Substitutions in a minibinder against a KTSC domain-containing protein

The target was a KTSC domain-containing protein from Alphaproteobacteria, possibly a single domain of it. Its site consisted of strands bearing hydrophobic and aromatic side chains, bordered by loops rich in charged residues.

Target sequence: MIVARLKPNELREFLFGKTLNCYDPESRAHIATAHYGQDGVCRMTFSDGTEDTGVFGLTDDIYWTQYKRFRSGTLNKFYLESVAPQIAQAFHTDGRRAFLQTPLPTLENETLESR

Starting 94-residue minibinder: QPLSAVEELRRAIARLSDADIDEVIAQMRANGTSEHRIARFERMARRHRRRRSSSSSSSSRRRRRRRIRDAQFALNALVLFDDGEDEEERRRRQ

The two are predicted to dock like this:
Amino acid sequence: MIVARLKPNELREFLFGKTLNCYDPESRAHIATAHYGQDGVCRMTFSDGTEDTGVFGLTDDIYWTQYKRFRSGTLNKFYLESVAPQIAQAFHTDGRRAFLQTPLPTLENETLESR
Amino acid sequence: QPLSAVEELRRAIARLSDADIDEVIAQMRANGTSEHRIARFERMARRHRRRRSSSSSSSSRRRRRRRIRDAQFALNALVLFDDGEDEEERRRRQ
């Protein structure tokens, strides 16, 4: 079991005011860039040029997002586990891996702990 | 009730021609989407194409681009925000 789940204060620090790159955990290809504003507004821009805006927030060690168009405005919920400095693996609340998030510009030279 | 990411993608696929589906797959590969996710899309596209009526076989270039863009939105939502594996997908794991 991985014990590196981000605590509420670490989760806030990792997200608020940050621009994070989202990567496929299997292929490590860049999927999208997420902007998490200090004001609770977020924006997601995918590599194919699609984009959307929404809101986000925290509840304990879970963060949630709600976009205007993605999933018809349904809430998305995740927790994060640290897999390397500045790199977190996002998980759906049922424990399935979702994506990697990092402020780093690439994953090319990173060694990741896996779950 | 809001639609699941899977159901939104199924609806978007239903409006695509076979050529449109091939274009979406090509874009998924160009963007580095895993083969597992591409295979999932292909299975969904094959199932919905078999049920398609023979209605509208052509459309303006603008309408085609919109249908492809809608599928990209639904697919991207599934890639990042999939909140659960559907029953059919689970059964295929043997």

All structures and binding outcomes were computed, and no affinity measurements stand behind them.

The starting binder engaged the site mainly through its fourth helix, where F73, V79, L80 and F81 supplied packing and N76 hydrogen-bonded to target D48 and T50. In the following loop, binder D82 and D83 formed salt bridges with target R96 and R71, respectively, while A5 and E8 of the first helix lay against target R71. Each variant was made from the baseline, the best design up to that point, and compared with it. Substitutions always refer to the binder.

For L80A, in the fourth helix, the predicted change in binding was essentially none. Leucine had touched target I31, M44, F46 and F99, whereas alanine reached only F46, and the salt bridge from binder D82 to target R96 disappeared. The contacts did not explain why these losses were tolerated. The baseline kept leucine.

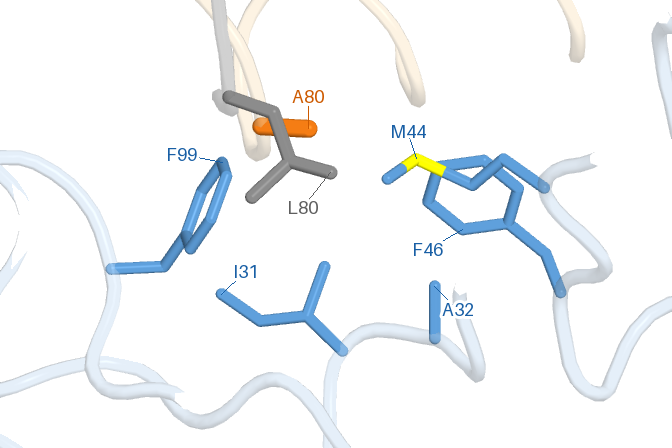
L80A beside target I31, M44, F46 and F99, with the old side chain in gray, the new one in orange and target residues in blue. Each close-up shows one of several predicted models, with close polar atoms joined by dashes; some don't hold up in repeat predictions, and the text doesn't count them.

What A77G did to predicted binding, relative to the baseline, was improve it. Alanine in the fourth helix had rested on target F70, while glycine only grazed target R71. That arginine gained a backbone hydrogen bond from binder L3 and a salt bridge from binder E8, although it lost its packing with binder D83. Glycine usually destabilizes helices, but removing the methyl group may have let the binder settle more favorably here. A77G was carried forward.

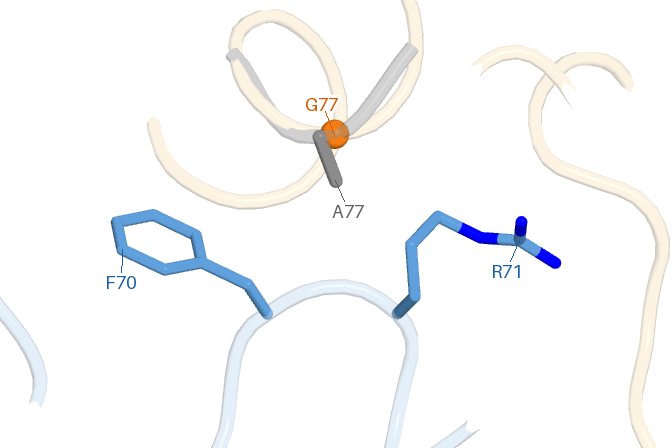
A77G with target F70 and R71.

E8D, in the first helix, weakened predicted binding. Glutamate had both packed against target R71 and paired with its charge, whereas aspartate scarcely reached R71 or the neighboring S72. Aspartate has the same charge but one methylene group fewer, which suggested that reach mattered.

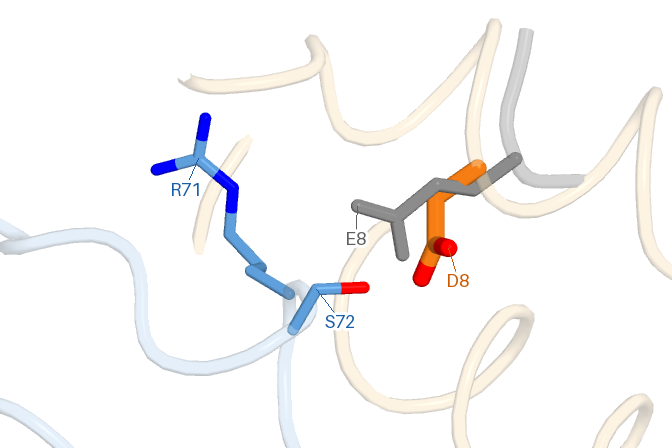
E8D with target R71 and S72.

Taken on its own, F81G appeared to strongly disfavor binding in the model. The phenylalanine, at the end of the fourth helix, had sat among target Y67, F70, R71, N76 and F78, with its backbone hydrogen-bonded to R71. With glycine, the binder could not be placed reliably. The ring probably anchored it in this largely aromatic pocket.

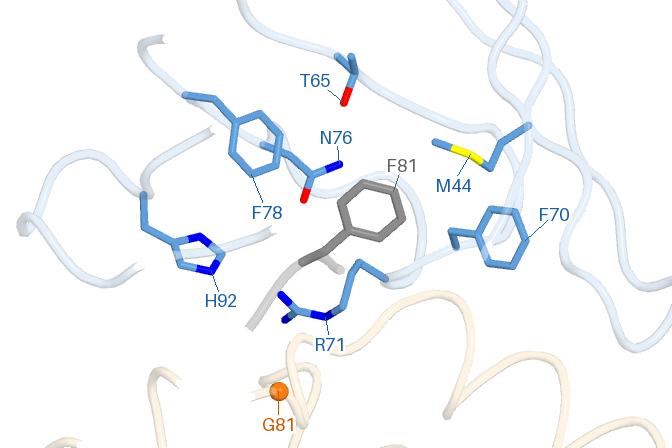
F81G laid onto the baseline pose, with target F70, R71, N76 and F78.

The computed change in binding for L3D, in the N-terminal loop, was a decrease. The backbone hydrogen bond from this position to target R71 gave way to a marginal contact. R71 also lost its salt bridge with binder E8, which bonded to target S72 instead, and its hydrogen bond with the backbone of binder F81. The added carboxylate seemed to disturb the arrangement around the arginine without pairing with it.

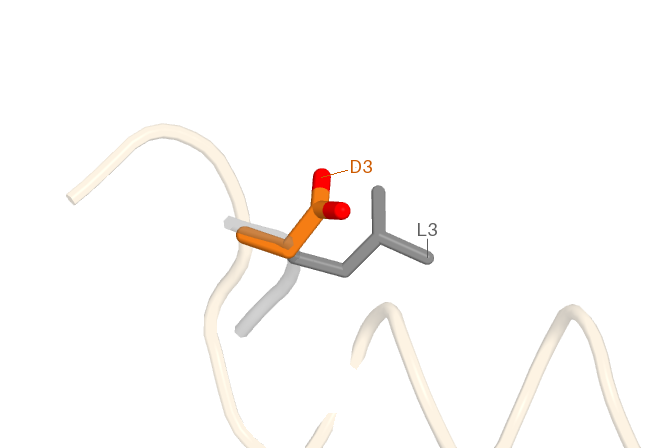
L3D, with no target residue close enough to be drawn.

Relative to the baseline, G32I with F81Q greatly reduced predicted binding. Binder G32, in a loop, had only brushed target A29, while F81 had occupied the aromatic pocket, and the variant had no dependable bound structure. Exchanging the ring for a polar amide was a plausible cause given the F81G result, but a contribution from G32I could not be excluded.

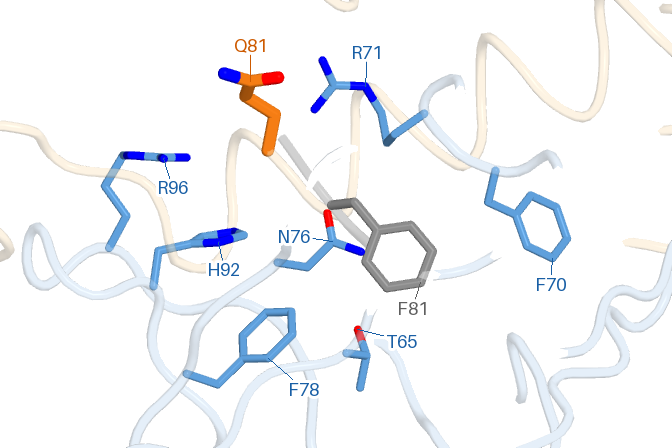
F81Q laid onto the baseline pose, with target F70, R71, N76 and F78.

N76Q with D82N weakened modelled binding by a large margin. The longer glutamine kept the packing on target F46 and the hydrogen bond to target D48 but lost the bond to target T50. Neutral asparagine at binder position 82 gave up the salt bridge to target R96 and the backbone hydrogen bonds to target H92 and R96. Both conservative substitutions thus removed polar contacts, and their effects could not be separated.

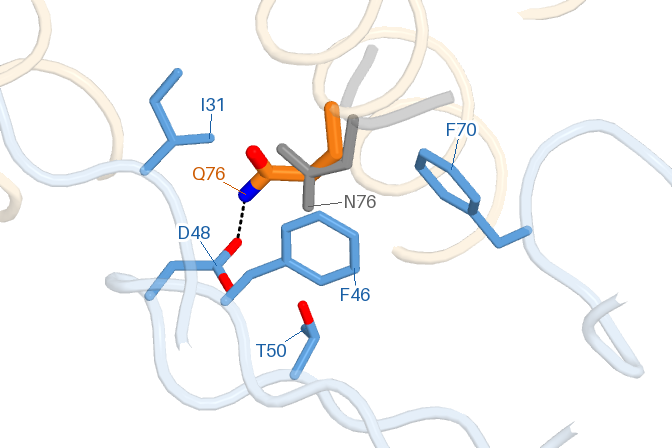
N76Q with target F46, D48 and T50.

By itself, D82S appeared to disfavor predicted binding. Serine made only glancing contact with target H92, losing the same salt bridge and backbone bonds as asparagine had. Binder L3, A5 and E8 also lost contacts with target R71. The carboxylate may therefore have held this binder loop in position as well as pairing with target R96.

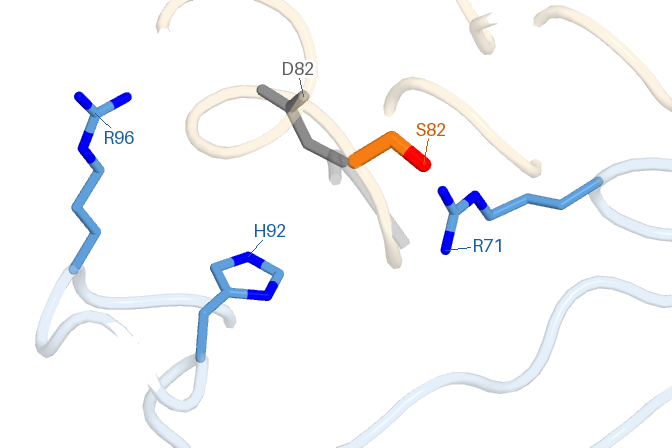
D82S with target R71, H92 and R96.

For F73V, in the fourth helix, the predicted change in binding was a large decrease. Valine still touched target T50, R69 and F70, as phenylalanine had, but target R71 lost its hydrogen bond with binder L3 and its salt bridge with binder E8. A small, beta-branched side chain probably covered the same patch less fully and suited the helix less well.

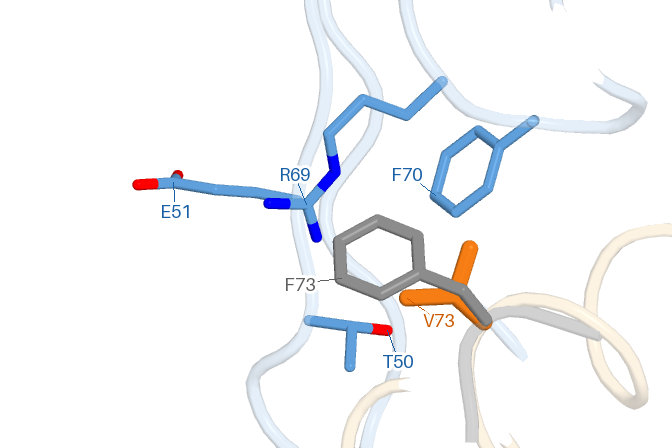
F73V with target T50, E51, R69 and F70.

What A5S and E8S together did to computed binding was reduce it sharply. The two serines in the first helix hydrogen-bonded to target R71 and S72, respectively, in place of the packing and salt bridge on R71. The bond from binder L3 to target R71 and the salt bridge from binder D82 to target R96 also went. The new hydrogen bonds apparently did not compensate, though neither substitution was tested alone.

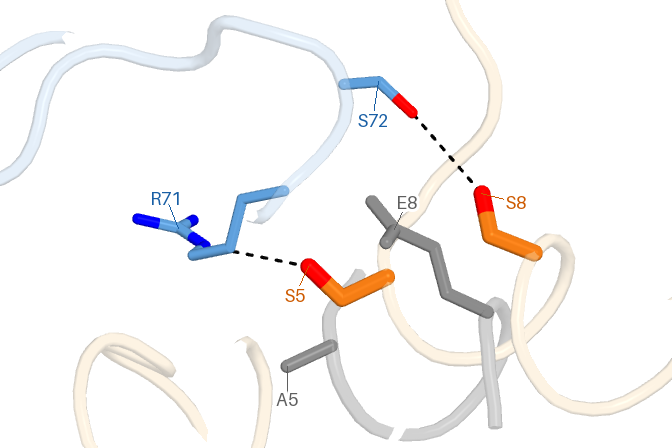
A5S and E8S with target R71 and S72.

E8T greatly weakened predicted binding. Threonine, short and uncharged, hardly met target R71, where glutamate had provided packing and a salt bridge, and the backbone of binder F81 lost its bond to that arginine. Together with E8D, this suggested that the position needed both length and negative charge.

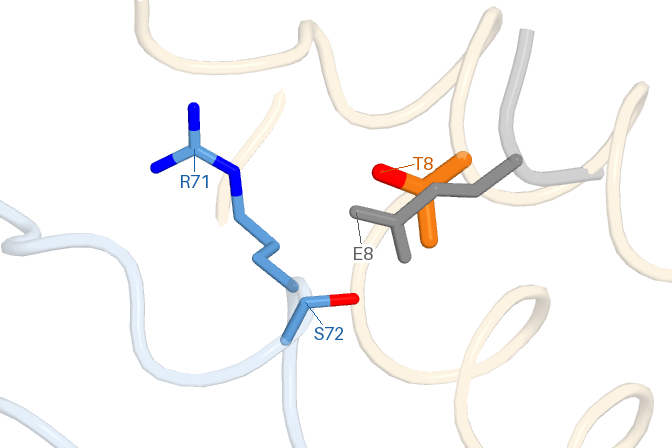
E8T with target R71 and S72.

Taken as a pair, H36R and L80M appeared to favor binding in the model. Histidine in the third helix had made no consistent contact, whereas arginine formed a salt bridge with target E26 in an acidic loop. Methionine kept the contacts of leucine with target I31, M44, F46 and F99, and its longer, flexible chain also reached target C22. Charge pairing, fuller packing or both could have accounted for the gain. Both substitutions entered the baseline.

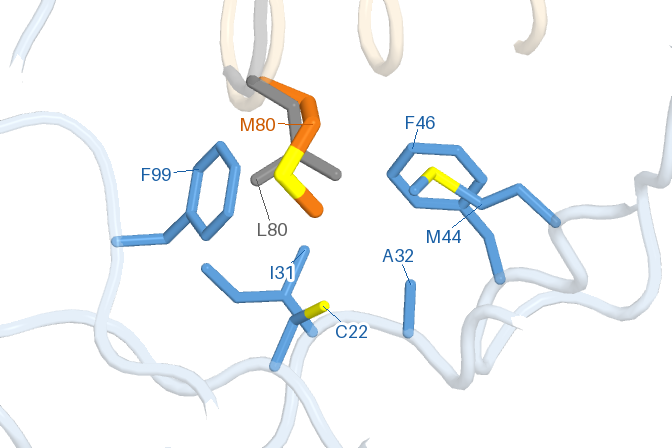
L80M with target C22, I31, M44, F46 and F99.

The modelled change in binding for G77P was a large decrease. Glycine had only skimmed target R71, but with proline no reliable placement of the binder emerged. Proline lacks the amide hydrogen needed for helical bonding and adds bulk, so it probably distorted or crowded the segment carrying binder F73, M80 and F81.

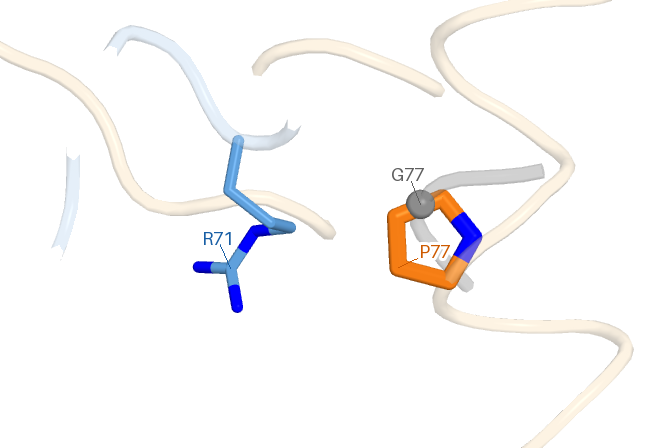
G77P laid onto the baseline pose, with target R71.

Compared with the baseline, L3N with A5V greatly reduced predicted binding. Asparagine lost the backbone hydrogen bond to target R71. Valine still lay against that arginine, as alanine had, but binder E8 lost both its packing and its salt bridge there. The bulkier valine may have obstructed the glutamate, or the altered loop may have shifted; the pair did not distinguish these possibilities.

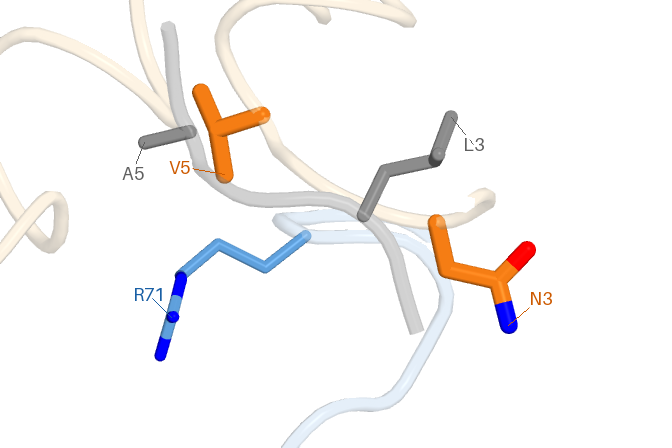
L3N and A5V with target R71.

S34A, in the loop before the third helix, improved predicted binding. Serine had lightly touched target S27, and alanine made similarly faint contact with target D24, S27 and A29. The clearer changes lay elsewhere: binder R36 added a salt bridge to target D24 and packing on target E26, and binder Q72 came against target D48. Removing the hydroxyl may have let this region fit the acidic loop more closely. S34A joined the baseline.

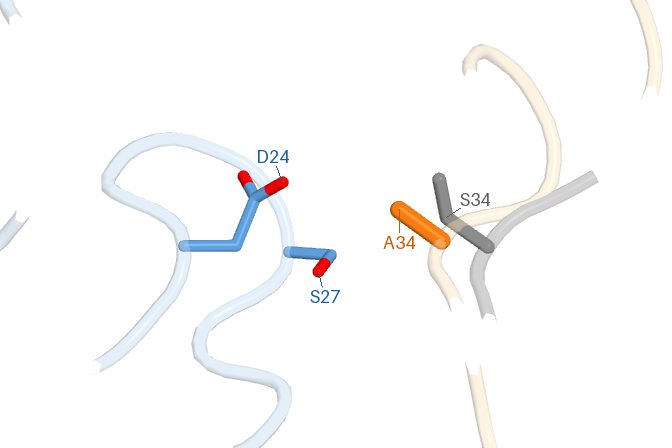
S34A with target D24 and S27.

On its own, Q72R appeared to be neutral for predicted binding. Glutamine in the fourth helix had lain against target D48 and T50. Arginine added a salt bridge to D48 but left T50, and binder N31 lost contact with target S47. These changes may have cancelled, and the baseline kept glutamine.

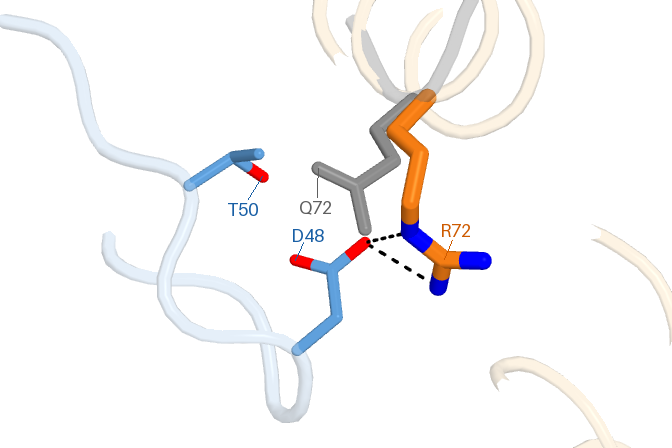
Q72R with target D48 and T50.

For A34D, the computed change in binding was a decrease. Where alanine had made only light contacts, aspartate put a negative charge close to target D24, and binder Q72 lost its packing on target D48. Repulsion from the acidic loop was the likely cause, and alanine was retained.

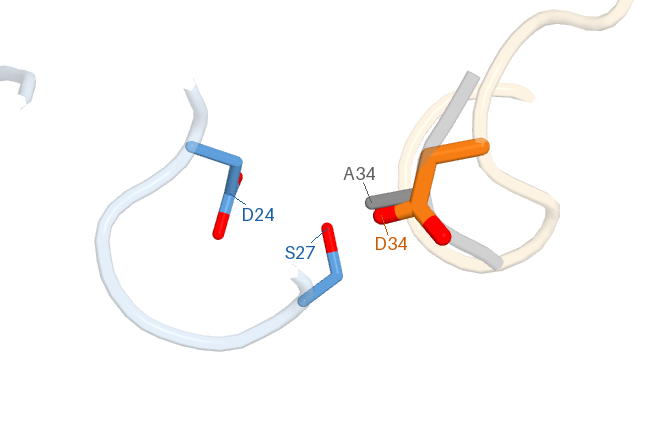
A34D with target D24 and S27.

The best design overall carried S34A, H36R, A77G and L80M. Its predicted binding was far better than that of the starting design, and its interface was modelled with confidence.

Its sequence was: QPLSAVEELRRAIARLSDADIDEVIAQMRANGTAERRIARFERMARRHRRRRSSSSSSSSRRRRRRRIRDAQFALNGLVMFDDGEDEEERRRRQ

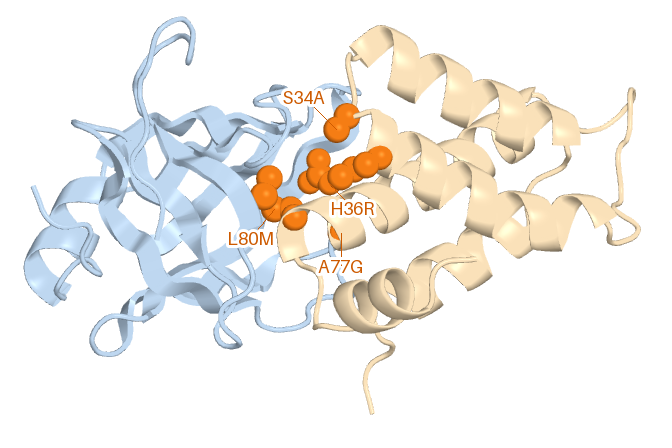
The whole final complex, with the target in pale blue, the binder in pale orange and side chains that differ from the start as orange spheres.

The predictions favored a binder that presented large aromatic side chains from one helix, with F81 in the pocket around target Y67, F70 and F78, and F73 across target T50, R69 and F70. Between them, binder position 77 did best as glycine. Binder position 80 was more permissive, tolerating alanine, although methionine reached more of the hydrophobic strand surface and belonged to a favorable pair.

Around this core, the predictions favored charges that complemented the target's loops. On the basic side, these were binder E8 reaching target R71, alongside binder L3 and A5, and binder D82 facing target R96. On the acidic side, binder R36 faced target D24 and E26, with a small nonpolar residue at binder position 34. Binder N76 bridged target D48 and T50, although it, like R36, was tested only in a pair. The changes to avoid were removing either aromatic ring, placing proline at binder position 77, shortening or neutralizing the key acidic side chains, and bringing negative charge close to target D24.